The target is a bacterial YlxR family protein.

Target sequence: MAKARRTPVRTCVACRQEAGKGELIRLVRTRDGAVTLDRTGRASGRGAYVHADGACLEVARKKRSIERALRAGMPPELWSEIGA

Starting antibody Fv, with the heavy and light chains each numbered sequentially: VH: EVQLQESGPSLVKPSQTLSLTCSVTGDSKRIARWSWIRKFPGNKLEYMGYIFENTLRNYHPSLKSRISITRDTSKNQHYLQLSSVTTEDTATYYCANNQGDYWGEGTLVTVSA VL: DIVLTQSPATLSVTPGDSVSLSCRASQSVGSQLHWYQQKSHESPRLLIKYASQRLSGIPSRFSGSGSGTDFTLSINSVETEDFGMYFCQQRYTTPGTFGGGTKLEIK

Backbone model:
């Protein structure tokens, strides 16, 4: 029988719960210090992961969880791009 | 200025699969979530689900066994498939960005024998 | 699922009247409550996002307020173009849900 591929787990920066990597949005800081949405899951750089629901996104915004994890600011338009 | 347009059949028979296409034009590079919504007779709206980019999907639990939302980023299109339809699936189907800024014109789909 | 209960179901008014439409959530949605207008034969139009943020191009006679579970859309001095359906929506908790709507109609 075929062995199931293990899904990497990551921790949501807002709720602090582990989830499969494919269940979370990844934000990445690029070499020039900018924070962008990792649309492929393969972008180089430090990543922060958050659930896509409005509750986790609200916590992340209020507590600046992404900014602390990436040591960089979130562009306002990026919040709109990922918003629930 | 983003424009969305639904396309697909207006009549589907019970037990068949309803397949719709949403075509997106204009500057959509900052839109990552694409959703499908339907409006039943009697003015009731139902949020069916979304796709984030072309991978992460979220569906209304009542539809989870019958729904598939997919996306082709090269064509800037996303798709709805709803299997095993009944007359209760008769509705106007809309595509939209998930934040609701942009909506298609809607397409009436009638499920009838 | 979060249930959004809109009241009244129908509101009959004369142009010039000021009205308030209610949306009550079955559990807190913070400020993540959005308001849409839908006129006959048109697609929904987003009016207010995040309870109180009016979109560009929406007349100032529309305003939203509330947080948690109780939300209000106010229309000061209703104009003839305002008649139609109004829906609230939350996307705070999956699945996103809509309220049942309020029909604003001419008396």
């Amino acid at each position: 029988m075929a062995k199931a591929r293990r899904t990497p787990v990551r921790t949501c920066v807002a709720c602090r719960q582990e989830a499969g990597k494919g269940e979370l949005i990844r934000l990445v800081r690029t070499r020039d210090g900018a924070v962008t949405l990792d649309r492929t899951g393969r972008a180089s750089g430090r990543g922060a992961y958050v659930h896509a629901d409005g509750a986790c996104l609200e916590v992340a915004r209020k507590k600046r969880s992404i900014e602390r994890a990436l040591r960089a600011g979130m562009p306002p338009e990026l919040w709109s791009e990922i918003g629930a | 200025e983003v424009q969305l347009q639904e396309s697909g059949p207006s009549l589907v028979k019970p037990s068949q699969t309803l397949s719709l296409t949403c075509s997106v034009t204009g500057d959509s590079k900052r839109i990552a979530r694409w959703s499908w919504i339907r409006k039943f007779p009697g003015n009731k709206l139902e949020y069916m689900g979304y796709i984030f980019e072309n991978t992460l999907r979220n569906y209304h639990p009542s539809l989870k066994s019958r729904i598939s939302i997919t996306r082709d980023t090269s064509k800037n299109q996303h798709y709805l498939q709803l299997s095993s339809v009944t007359t209760e699936d008769t509705a106007t189907y809309y595509c939209a960005n998930n934040q609701g800024d942009y909506w298609g014109e809607g397409t009436l789909v009638t499920v009838s024998a | 699922d979060i249930v959004l209960t809109q009241s009244p179901a129908t509101l009959s008014v004369t142009p010039g009247d000021s009205v308030s439409l209610s949306c009550r959530a079955s559990q807190s949605v913070g400020s993540q409550l959005h308001w849409y207008q839908q006129k006959s034969h048109e697609s929904p139009r987003l009016l207010i996002k995040y309870a109180s943020q009016r979109l560009s191009g929406i007349p100032s006679r529309f305003s939203g307020s509330g947080s948690g579970t109780d939300f209000t859309l106010s229309i000061n001095s209703v104009e003839t173009e305002d008649f139609g359906m109004y829906f609230c929506q939350q996307r705070y908790t999956t699945p996103g849900t809509f309220g049942g709507g309020t029909k604003l109609e001419i008396k």

All structures here are modeled, and every statement about binding is a prediction drawn from them rather than a measurement.

The first design carries heavy L56T, and the predicted binding verdict is much worsened. In CDR-H2, heavy L56 lies against target E23 and L24, while threonine reaches only E23. Farther off, heavy R30 leaves target E77, and light Q32 loses its hydrogen bond to target E58. The shorter, more polar side chain probably covers too little of this surface. The starting sequence remains the best design so far.

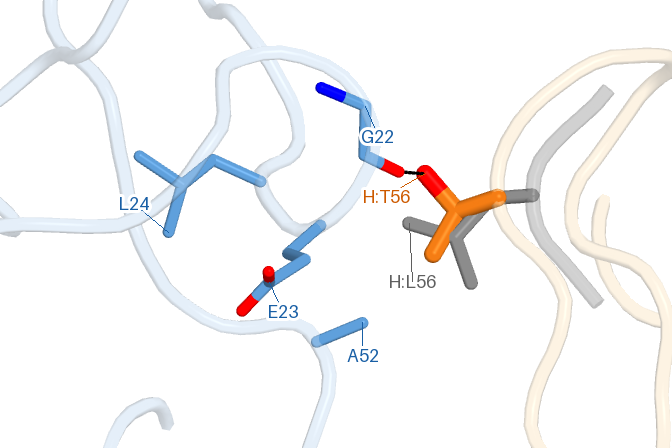
Heavy L56T beside target G22, E23, L24 and A52, with the old side chain in gray, the new one in orange and the target's residues in blue. Throughout, dashed lines are the polar contacts of just the one model drawn; the text goes by what most predictions agree on, which may be fewer bonds.

Assuming the binder acquires light Y92P, the complex is expected to be far less stable. Light Y92, in CDR-L3, forms backbone-to-backbone hydrogen bonds with target G54 and A55, which lie in a helix. Proline touches target G54 and A84 but makes none of these bonds, and light Q32 also lets go of G54. New heavy-chain contacts near the end of the target chain do not compensate. Proline lacks an amide hydrogen and restricts the backbone, so it likely spoils the loop's pairing with the helix. The edit is dropped.

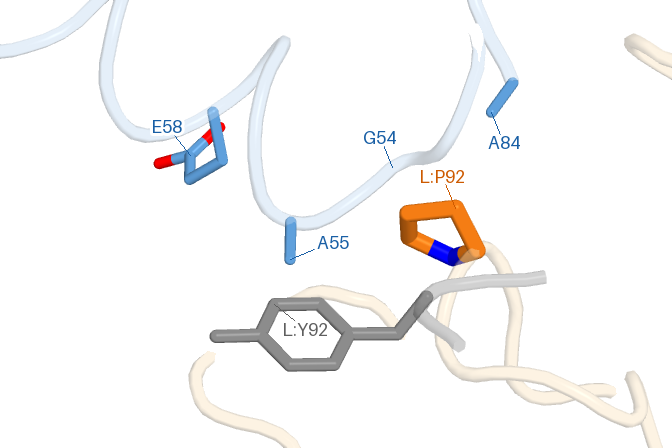
Light Y92P with target G54, A55, E58 and A84.

Heavy N58R is flagged as a predicted affinity gain. The asparagine in CDR-H2 has no lasting contact with the target, whereas the longer arginine hydrogen bonds to the backbone of target E23. Light T94 also gains a hydrogen bond to target D53, although light Q32 loses its bond to the backbone of target G54. The added reach may help in this setting, but the gain could also come from the shifts around it. This becomes the best design so far, and heavy R58 is carried forward.

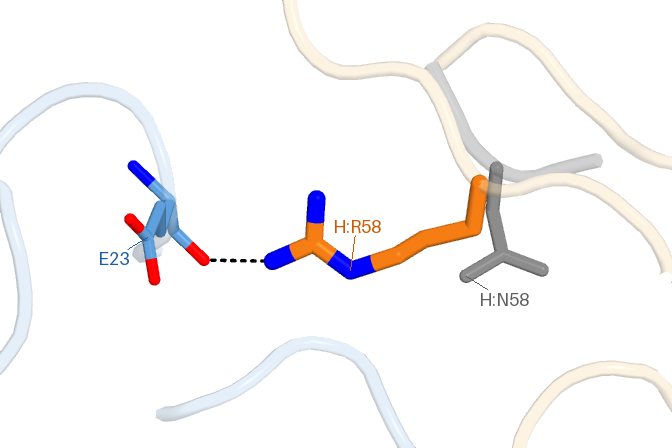
Heavy N58R near target E23.

For heavy L56E, the computed verdict is much weaker binding. In the best design so far, the leucine rests against target E23, L24 and A52. Glutamate only grazes target G22, E23 and A52. Light Q32 regains its bond to target G54, while light T94 loses its bond to target D53. Losing the nonpolar contact is the likely cost, and a negative charge beside target E23 may add to it. Leucine stays.

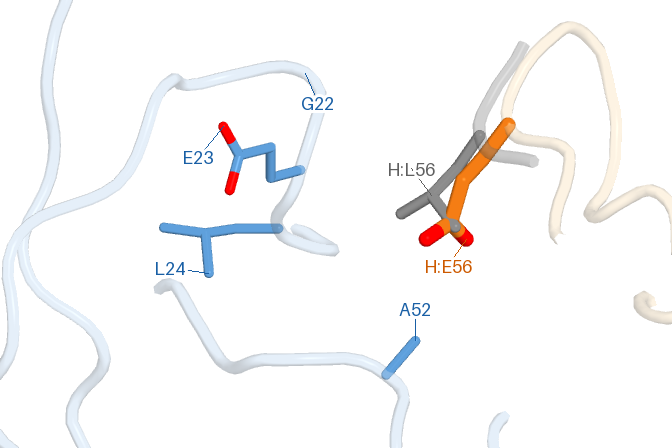
Heavy L56E among target G22, E23, L24 and A52.

With heavy F52K, the modeled complex is far less stable. Heavy F52, in CDR-H2, sets its ring against a hydrophobic patch formed by target I25 and L37, both in strands, and I82. The lysine version yields no reliable bound arrangement, so its contacts cannot be described. A charged, flexible side chain is presumably a poor substitute for a ring on such a nonpolar surface. The edit is not kept.

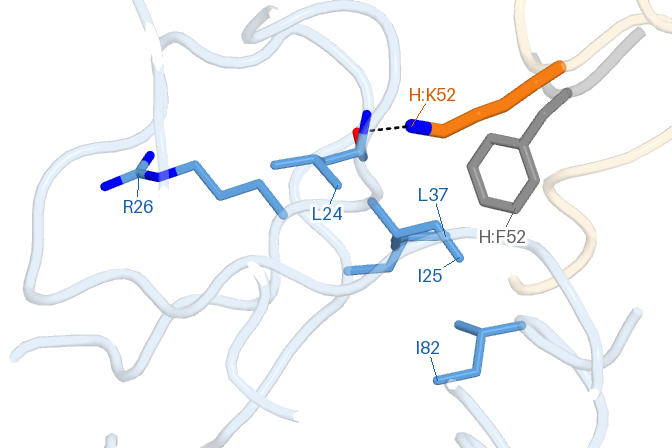
Heavy F52K with target L24, I25, R26, L37 and I82.

Heavy R33F draws a flag for a predicted loss of affinity. From CDR-H1, the arginine hydrogen bonds to the backbone of target A52, I82 and G83 and touches A52 and A84. Phenylalanine cannot make those bonds, though it settles against target I25, A52 and I82. Around it, heavy F52 loses target I82, light R91 no longer leans on target A84, and light Y50 picks up target G83 and A84. The site appears to prefer a hydrogen bond donor, with nonpolar contact only a partial replacement. Arginine is retained.

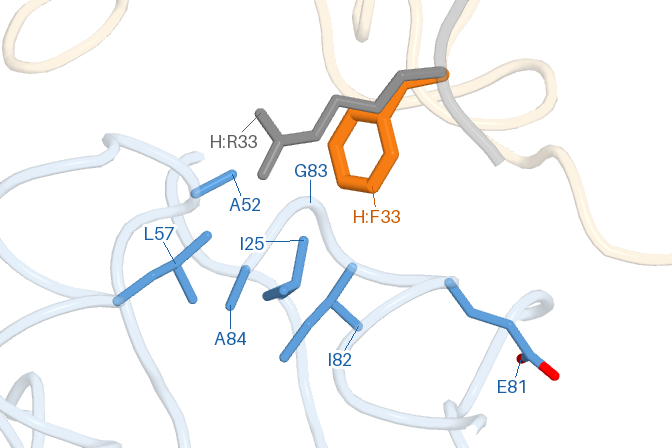
Heavy R33F with target I25, A52, L57, E81, I82, G83 and A84.

The predicted verdict on heavy L56G is sharply worsened binding. Without a side chain, the position gives up target E23, L24 and A52 and merely brushes G22. Its neighbors find new partners: heavy R57 pairs with the backbone of target G22, and heavy R58 forms salt bridges with target E23 and D53. Heavy K29, meanwhile, loses a backbone hydrogen bond to target R39. The new polar contacts seem unable to replace the leucine's hydrophobic bulk, and glycine may also loosen the loop. The best design so far is unchanged.

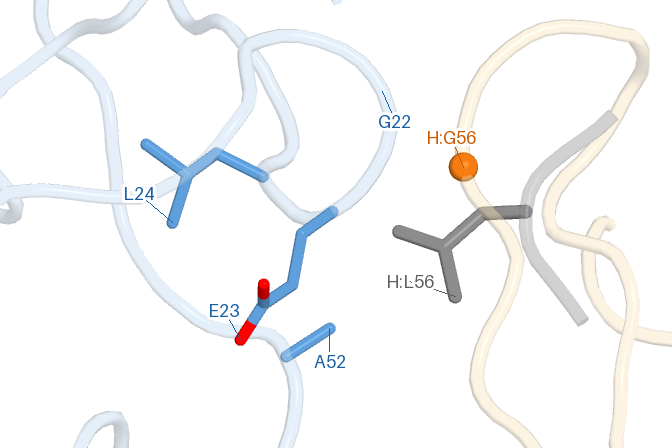
Heavy L56G beside target G22, E23, L24 and A52.

If the binder takes on light Y92N, the complex is predicted to be about as stable as before. Asparagine keeps the backbone hydrogen bonds to target G54 and A55 and touches A55, just as tyrosine does. Set beside the proline result, this suggests that the position works through its main chain and has little need of the aromatic ring. With no clear gain, tyrosine stays.

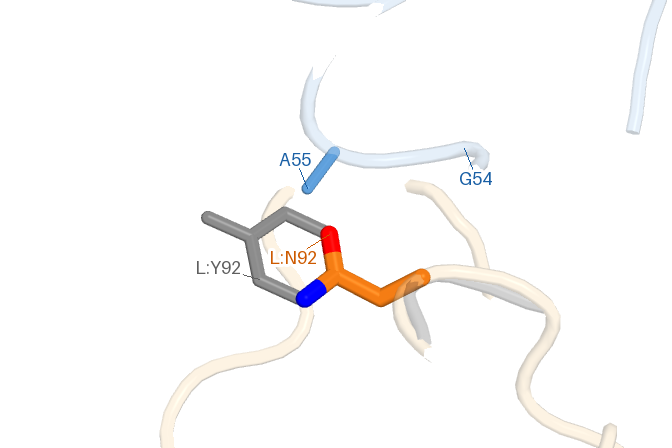
Light Y92N next to target G54 and A55.

The flag on heavy E53L is a likely gain in computed affinity. The glutamate, in CDR-H2, lies along target R39, a loop residue, and forms a salt bridge with it. Leucine gives up the salt bridge but keeps the close contact. The backbone of heavy I31 gains a hydrogen bond to target R39, while light T94 loses its bond to target D53. An exposed salt bridge is often worth little, because both partners must shed water to form it. Leucine may do better by lying against the arginine's hydrocarbon stem while CDR-H1 supplies hydrogen bonds. The best design so far now carries heavy E53L/N58R.

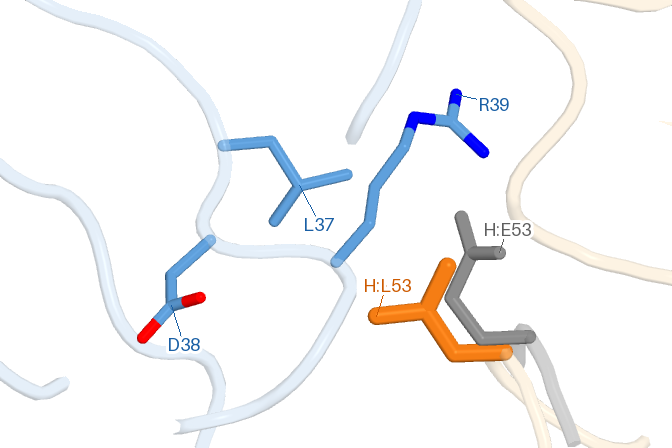
Heavy E53L with target L37, D38 and R39.

For heavy R33N, the modeled verdict is far poorer binding. Asparagine holds no stable contact with the target, so the arginine's bonds to the backbone of target A52, I82 and G83 disappear. Light R91 also loses its hold on target A84, and heavy I31 its bond to target R39, against a new backbone pairing of heavy A32 with target E81. Asparagine can donate hydrogen bonds but is probably too short to deliver them here. The edit is set aside.

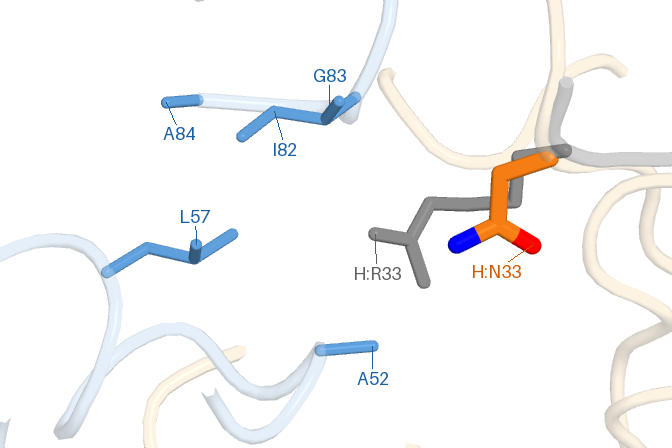
Heavy R33N with target A52, L57, I82, G83 and A84.

Should the binder acquire heavy L56F, the complex is expected to stay about as stable. Leucine now rests on target E23, and phenylalanine keeps that contact while adding target A52. Since threonine, glutamate and glycine all fare badly here, the position seems to need a large hydrophobic side chain, either aliphatic or aromatic. Leucine is kept.

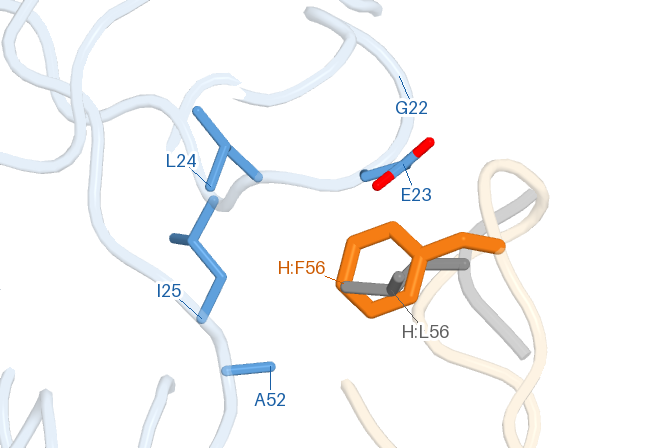
Heavy L56F among target G22, E23, L24, I25 and A52.

Light R91I is flagged as making little difference to predicted affinity. In CDR-L3, isoleucine preserves the arginine's backbone pairing with target G54 and its contact with target A84, but not its hydrogen bond to the A84 backbone. Heavy N98 gains bonds to the backbone of target S80 and E81, and light T94 bonds to target D53, while light Q32 loses target E58. Either these changes offset each other or the arginine's charged tip contributes little. The edit is not carried forward.

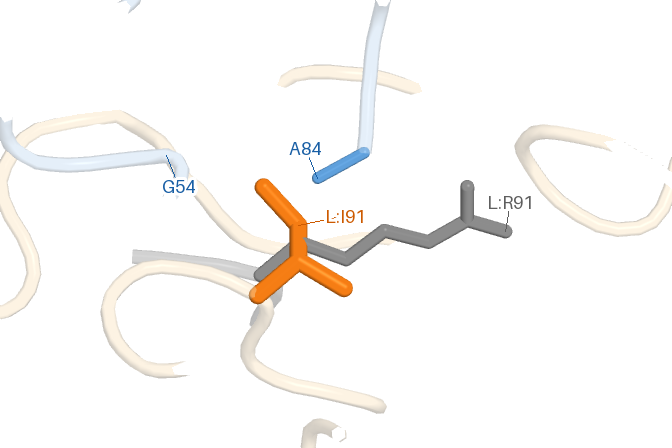
Light R91I with target G54 and A84.

Heavy R58N restores the starting residue, and the predicted binding verdict is steady. In the best design so far, the arginine only skims target E23, and asparagine makes no persistent contact. The earlier advantage of arginine thus seems to depend on context, fading once heavy L53 is present and the bond to the target E23 backbone is gone. As the reversal brings no clear gain, heavy R58 remains.

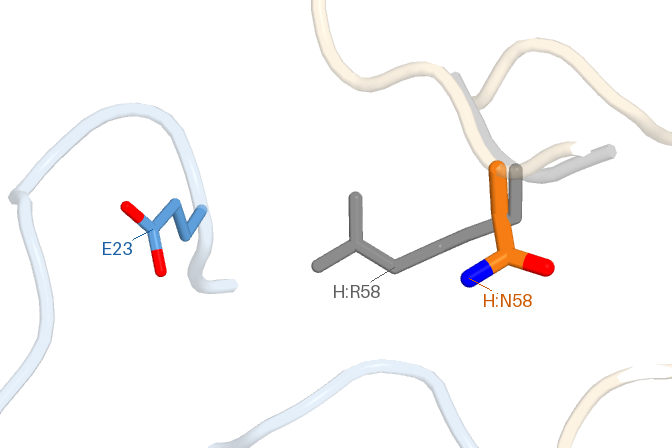
Heavy R58N near target E23.

Given heavy R33L, the computed complex is much less stable. Leucine hardly reaches target A52, I82 and G83, whose backbone the arginine hydrogen bonds to. Heavy K29 and I31 lose their bonds to target R39, and light S31 loses its bond to target E58. New contacts from heavy L56 to target G22, and from heavy R58 and light T94 to target D53, do not make up for this. The position apparently needs both length and hydrogen bond donors, and phenylalanine may suffer less because its ring still fills the space. Arginine stays.

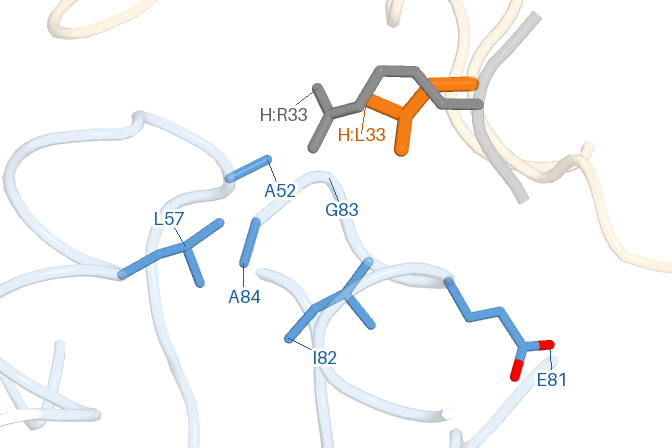
Heavy R33L with target A52, L57, E81, I82, G83 and A84.

Heavy Y50D is flagged as a large predicted affinity loss. The tyrosine, in CDR-H2, makes only glancing contact with target A52, and aspartate has no settled contact, so direct contacts explain little. However, heavy R33 loses its bonds to the backbone of target A52 and I82, and heavy I31 its bond to target R39. The ring may hold heavy R33 in place, whereas a negative charge could draw it away. The edit is discarded.

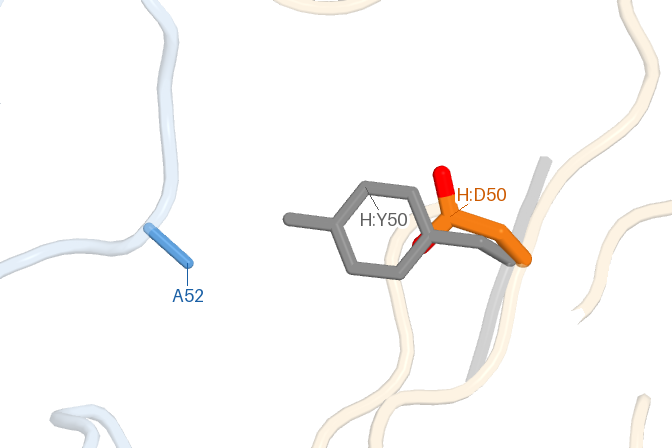
Heavy Y50D near target A52.

The best design overall is heavy E53L/N58R with the light chain unchanged. It is predicted to bind far better than the start, and its interface is modeled with confidence.

Final sequence: VH: EVQLQESGPSLVKPSQTLSLTCSVTGDSKRIARWSWIRKFPGNKLEYMGYIFLNTLRRYHPSLKSRISITRDTSKNQHYLQLSSVTTEDTATYYCANNQGDYWGEGTLVTVSA VL: DIVLTQSPATLSVTPGDSVSLSCRASQSVGSQLHWYQQKSHESPRLLIKYASQRLSGIPSRFSGSGSGTDFTLSINSVETEDFGMYFCQQRYTTPGTFGGGTKLEIK

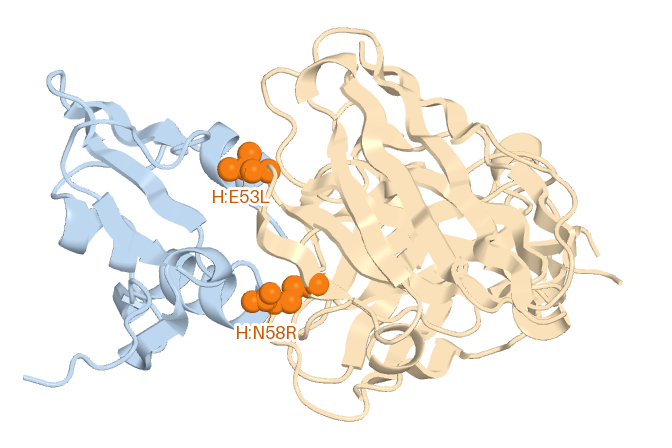
The whole final complex, with the target in pale blue, the binder in pale orange and the side chains changed by heavy E53L/N58R as orange spheres.

Against this target, the predictions favor arginine at heavy 33, where it reaches the backbone of target A52, I82 and G83, with tyrosine at heavy 50 as its likely support. They favor a hydrophobic CDR-H2: phenylalanine at heavy 52 on target I25 and L37, leucine over glutamate at heavy 53 against target R39, and leucine or phenylalanine at heavy 56 beside target E23. Light 91 and 92 pair with the target helix at G54 and A55 through their backbones, and tolerate isoleucine and asparagine respectively. Arginine at heavy 58 appears optional once heavy L53 is in place. The predictions argue against shorter or nonpolar replacements for heavy R33, aspartate at heavy 50, lysine at heavy 52, small or acidic residues at heavy 56, and proline at light 92.